# Fitting an antibody to a DUF3006 domain-containing protein

The surface this antibody Fv covers on its target, a DUF3006 domain-containing protein, is a patch of strands and adjoining loops. Acidic side chains are plentiful there, interspersed with an arginine and several hydrophobic residues.

Target: MKIKATIDRFEGYYAVLLVGEEEGIVDWPKNMLPSEAKEGEIITISMSIDKNETQRRRKRVEGLLDKLKNKNQG

Starting design: VH: EVQLVQSGAEVKKPGSSVKVSCKASGYTFTGYRLSWVRQAPGQGLEWMGEISPERDEAYYAQKFQGRVTITADESTSTAYMELSSLRSEDTAVYYCARFSLSKTEGQYWGQGTLVTVSS VL: NFMLTQPHSVSESPGKTVTISCTRSSGNIRYHGVQWYQQRPGSAPTTVIYRNNNRASGVPDRFSGSIDSSSNSASLTISGLKTEDEADYYCQSLDPSLRATVFGGGTKLTVL

Every structure here is modelled, and every effect on binding is a computational judgement of the predicted interface rather than a measurement. Numbering runs sequentially along each chain. Each candidate is made from and compared with the reference, the best design so far, and its substitutions carry forward only if it ranks higher.

## The heavy-chain loops and their surroundings

What does heavy-chain S52→Y + light-chain N28→K do for a starting design that cannot be placed reliably on the target? The ranking is essentially unchanged. The placement remains uncertain, so there are no contacts to interpret.

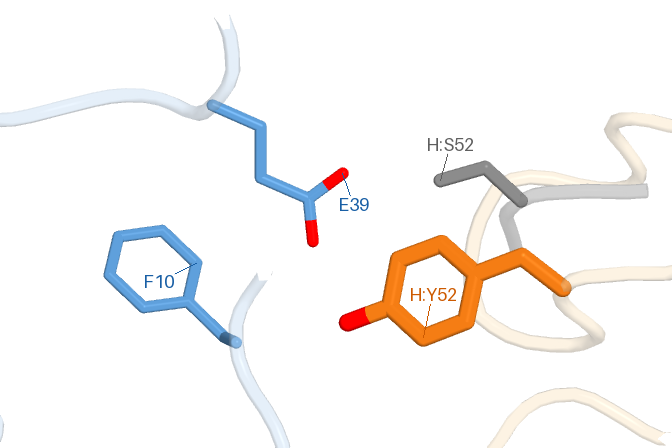
Heavy-chain S52→Y is shown with the old side chain in gray, the new one in orange, and target F10 and E39 in blue. In every panel, a dashed line is a polar contact in that particular model; the text follows the consensus of the predictions, so the two can differ.

How about heavy-chain R33→Y + S102→T, in CDR-H1 and CDR-H3, again with no dependable contacts to go on? This is a predicted gain and becomes the reference. The antibody now takes a defined position: Y33 lies against target R9 and hydrogen-bonds to target E39, while T102 bonds to target E11 through backbone and side chain and rests against both E11 and target D27. Removing an arginine near target R9 may also relieve repulsion, but this comparison cannot divide the credit.

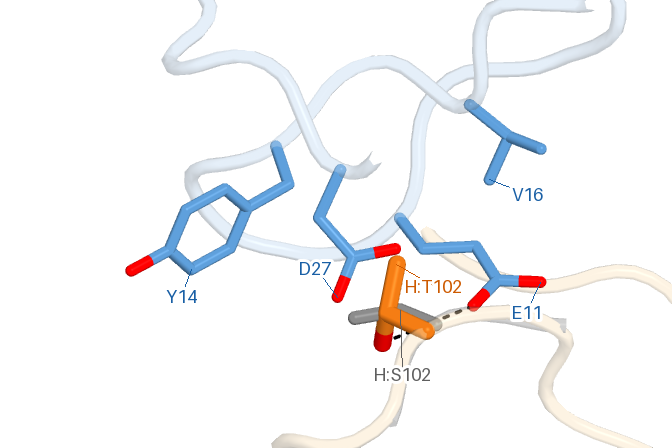
Heavy-chain S102→T is shown with target E11, Y14, V16 and D27.

Heavy-chain G31 only grazes target F10, E11 and G12, while Y33 engages target R9 and E39, so what follows from heavy-chain G31→N + Y33→A? A large predicted loss follows, and the placement becomes unreliable. Losing the tyrosine's ring and hydroxyl is a plausible cause, though N31 may contribute.

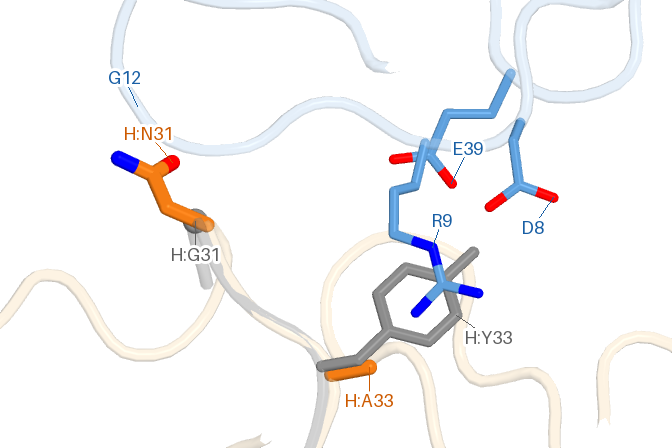
Heavy-chain G31→N + Y33→A appears with target D8, R9, G12 and E39.

What happens with heavy-chain T102→A alone, where threonine meets target E11 and D27? It is predicted to diminish binding. Alanine keeps the backbone hydrogen bond to E11 but gives up the side-chain bond and the close fit, suggesting that threonine's hydroxyl and branched shape matter.

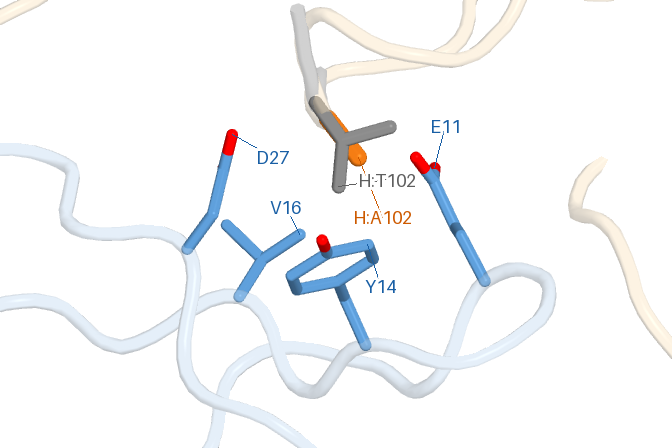
Heavy-chain T102→A is drawn beside target E11, Y14, V16 and D27.

Target R9 lies against heavy-chain Y33 and forms a salt bridge with heavy-chain E50, so how does Y33→E + E50→M fare? It ranks lower, with no trustworthy placement. Moving the acid to position 33 apparently cannot make up for removing both the ring and the original salt bridge.

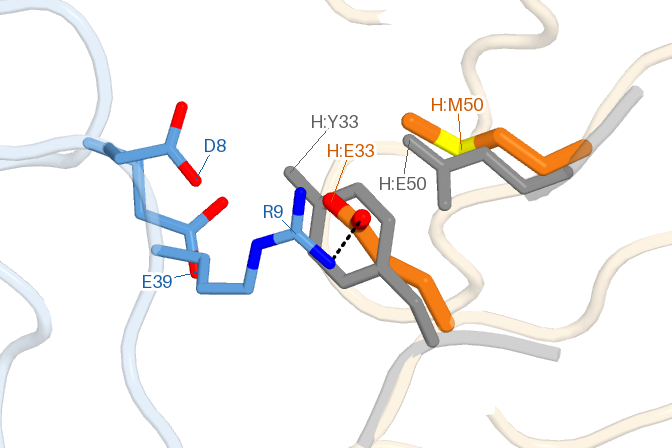
Heavy-chain Y33→E + E50→M is shown with target D8, R9 and E39.

What of heavy-chain T102→G + light-chain N54→E, replacing the threonine at target E11 and D27 and an asparagine with no lasting target contact? The pair is predicted to be damaging. Glycine retains just the backbone bond to E11, light-chain E54 makes no steady contact, and light-chain H32 loses its bond to the backbone of target E22. As with alanine, the missing threonine side chain is the likelier cause.

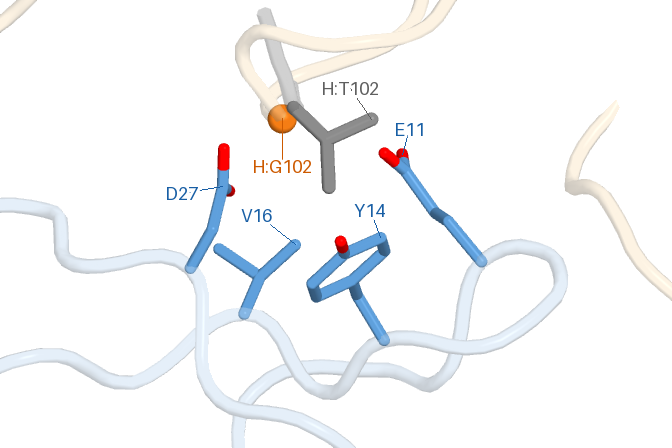
Heavy-chain T102→G appears among target E11, Y14, V16 and D27.

Where does heavy-chain Y33→P + T102→A land, altering the contacts with target R9 and E39 along with those to E11 and D27? It ranks far lower and has no settled position. Alanine at 102 is already unfavorable alone, and proline probably adds to the cost by removing the aromatic ring and constraining the backbone.

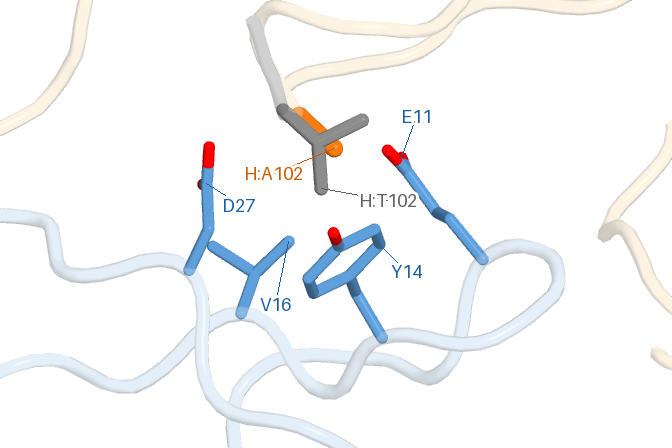
Heavy-chain T102→A is pictured with target E11, Y14, V16 and D27.

How does a longer polar side chain, heavy-chain T102→Q, compare with threonine at target E11 and D27? The result is a predicted loss. Glutamine reaches target E11, Y14 and D27, but a bond to E11's backbone replaces threonine's hydrogen bonds. Heavy-chain G31 gains a backbone bond to target G12, while heavy-chain T104 loses contact with Y14. The extra length seems to shift how the loop sits.

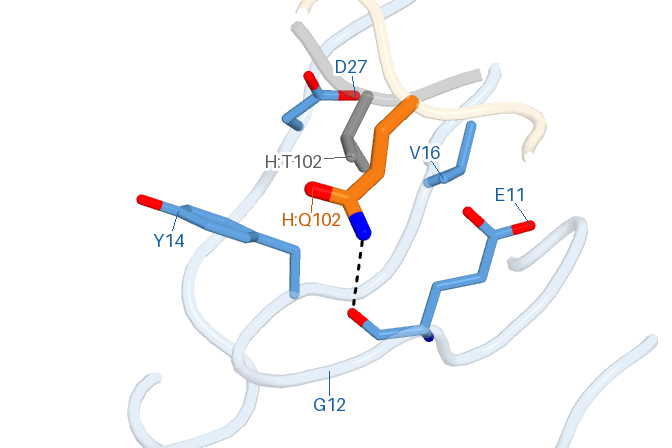
Heavy-chain T102→Q is shown with target E11, G12, Y14, V16 and D27.

Heavy-chain R55 forms a salt bridge with target E39, and heavy-chain L101 nestles against target R9 and V16, so what does R55→N + L101→A bring? It is predicted to diminish binding. N55 offers E39 only a hydrogen bond, and A101 keeps V16 and its backbone bond to target E11 but no longer reaches R9. Lost charge pairing, reduced hydrophobic surface or both could be responsible.

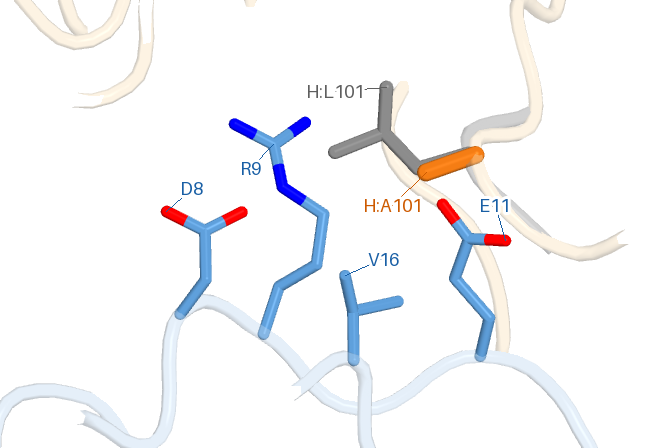
Heavy-chain L101→A is drawn with target D8, R9, E11 and V16.

What does added bulk do in heavy-chain G31→R + T102→H, where glycine skims target F10 through G12 and threonine holds E11? The candidate ranks lower and cannot be placed with confidence. Crowding around E11 is possible, but neither substitution is isolated.

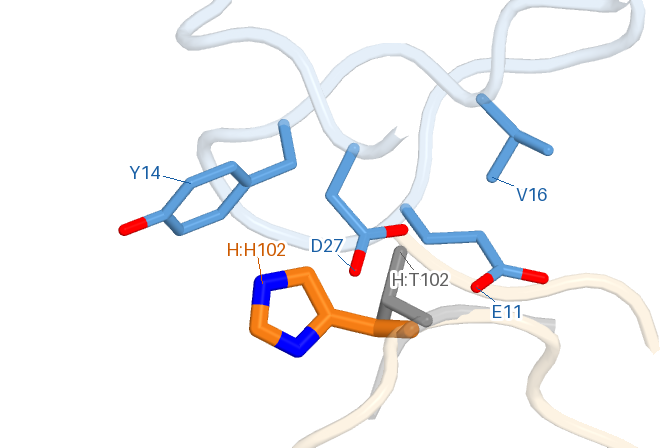
Heavy-chain T102→H appears beside target E11, Y14, V16 and D27.

## The light-chain side, near target D8 and E22

Heavy-chain Y32 leans on target E11, while light-chain R99 pairs with target D8 but sits near the like-charged target R9. What is the balance for heavy-chain Y32→N + light-chain R99→N? It is a large predicted loss, leaving the placement uncertain. Any relief of repulsion seems outweighed by losing the ring, the salt bridge or both.

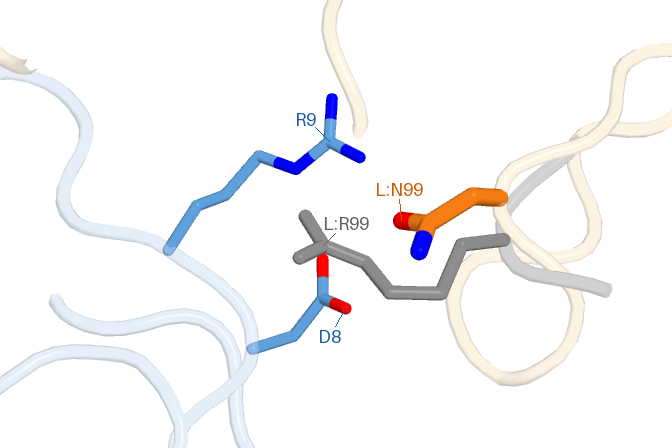
Light-chain R99→N is shown with target D8 and R9.

Does light-chain N28→D matter, given that the asparagine brushes target E22? It is predicted to be tolerated, ranking about level, and the reference stays. Aspartate is just as peripheral, which may explain the indifference, although light-chain Y31 loses contact with target G24.

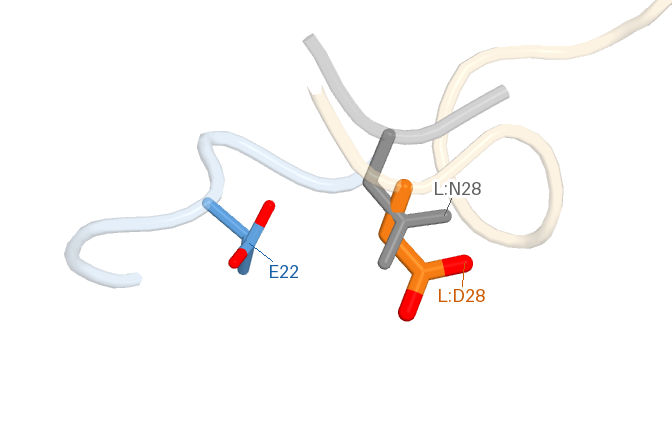
Light-chain N28→D is drawn next to target E22.

## Along target D8 to G12

Heavy-chain S100 hydrogen-bonds to target E11, and heavy-chain G31 skims the same stretch, so how does G31→N + S100→Y turn out? It ranks lower. N31 remains marginal and Y100 hardly reaches E11, although heavy-chain Y33 gains contact with target E39. The lost serine hydrogen bond is a reasonable, unproven explanation.

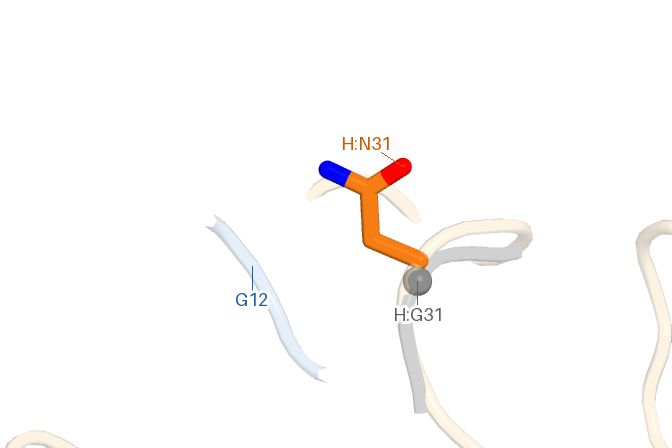
Heavy-chain G31→N is pictured with target G12.

What about heavy-chain F99→H, changing a CDR-H3 ring that makes only glancing contact with target E11? It is predicted to boost binding, and H99 joins the reference. Histidine lightly touches target R9 and E11, while target I25 gains contact with heavy-chain L101 and light-chain R51 and loses light-chain L94. A polar ring may suit these charged surroundings, but its direct contacts explain little.

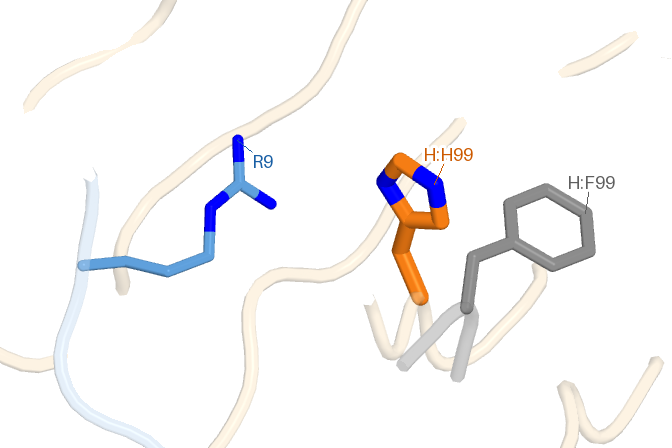
Heavy-chain F99→H is shown near target R9.

Heavy-chain G31 now grazes target F10 and E11, and light-chain L94 scarcely meets target L18. What comes of heavy-chain G31→D + light-chain L94→Y? The pair is predicted to be advantageous, and both carry forward. D31 settles against target G12, while Y94 hydrogen-bonds to target D8 and R9 and lies against D8 and I25. Heavy-chain Y33 gains contact with target E39 and light-chain P96 with L18, though heavy-chain L101 and light-chain R51 release I25. Tyrosine plausibly suits this mixed patch by offering both a ring and a hydroxyl, but the gain belongs to the pair.

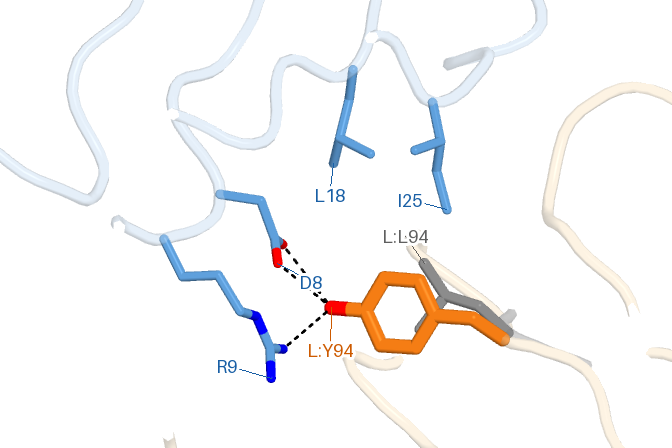
Light-chain L94→Y appears with target D8, R9, L18 and I25.

With heavy-chain Y32 resting on the acidic target E11, what does Y32→K do? It is predicted to be highly damaging, and the placement is no longer dependable. Opposite charge is apparently no replacement for the ring, which may also support the shape of CDR-H1.

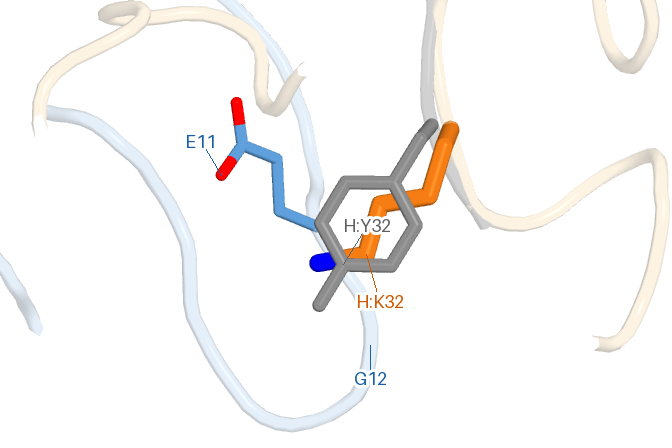
Heavy-chain Y32→K, laid onto the earlier design's pose, is shown with target E11 and G12.

And what if heavy-chain D31→G removes the side chain lying against target G12? The candidate ranks far lower, even though glycine forms a backbone-to-backbone hydrogen bond with G12 and heavy-chain Y32 gains contact there. Aspartate therefore matters to the prediction when light-chain Y94 is present, but the contacts do not explain the size of the effect.

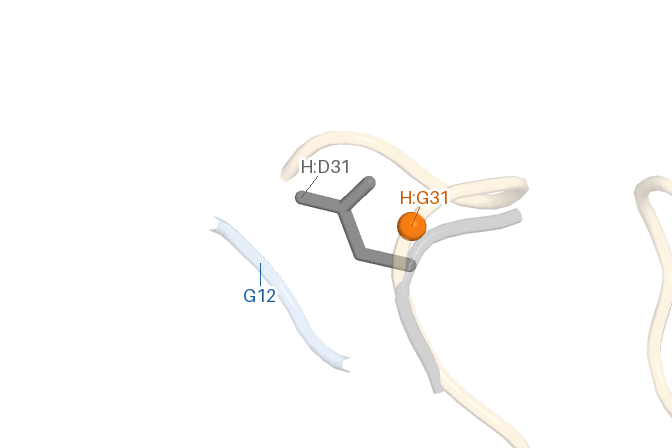
Heavy-chain D31→G is drawn beside target G12.

## The whole interface

The best design carries heavy-chain G31→D + R33→Y + F99→H + S102→T and light-chain L94→Y. It ranks far higher than the start, and its interface is predicted with moderate confidence.

Final design: VH: EVQLVQSGAEVKKPGSSVKVSCKASGYTFTDYYLSWVRQAPGQGLEWMGEISPERDEAYYAQKFQGRVTITADESTSTAYMELSSLRSEDTAVYYCARHSLTKTEGQYWGQGTLVTVSS VL: NFMLTQPHSVSESPGKTVTISCTRSSGNIRYHGVQWYQQRPGSAPTTVIYRNNNRASGVPDRFSGSIDSSSNSASLTISGLKTEDEADYYCQSYDPSLRATVFGGGTKLTVL

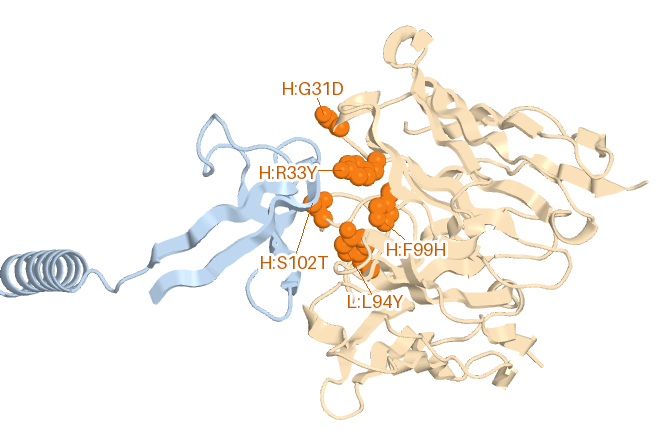
The final complex shows the target in pale blue and the binder in pale orange, with side chains that differ from the start as orange spheres.

Around target E11 and G12, the predictions favor heavy-chain aspartate at 31, tyrosine at 32, histidine at 99 and threonine at 102, each supported by a single-substitution comparison. A small hydrogen-bonding serine at heavy-chain 100 also appears useful.

Evidence elsewhere comes from paired substitutions. At target R9 and E39, it favors an aromatic residue at heavy-chain 33, an acid at 50, a base at 55 and a sizeable hydrophobe at 101. Light-chain Y94 suits target D8, R9 and I25. In the model, light-chain Y31 and H32 also hold the target backbone between E22 and I25, and light-chain R51 pairs with target D27, though these positions are untested.

The predictions argue against shrinking or enlarging heavy-chain T102, removing the rings at heavy-chain 32 and 33, and assuming that an acidic surface will reward positive charge at the expense of a close fit.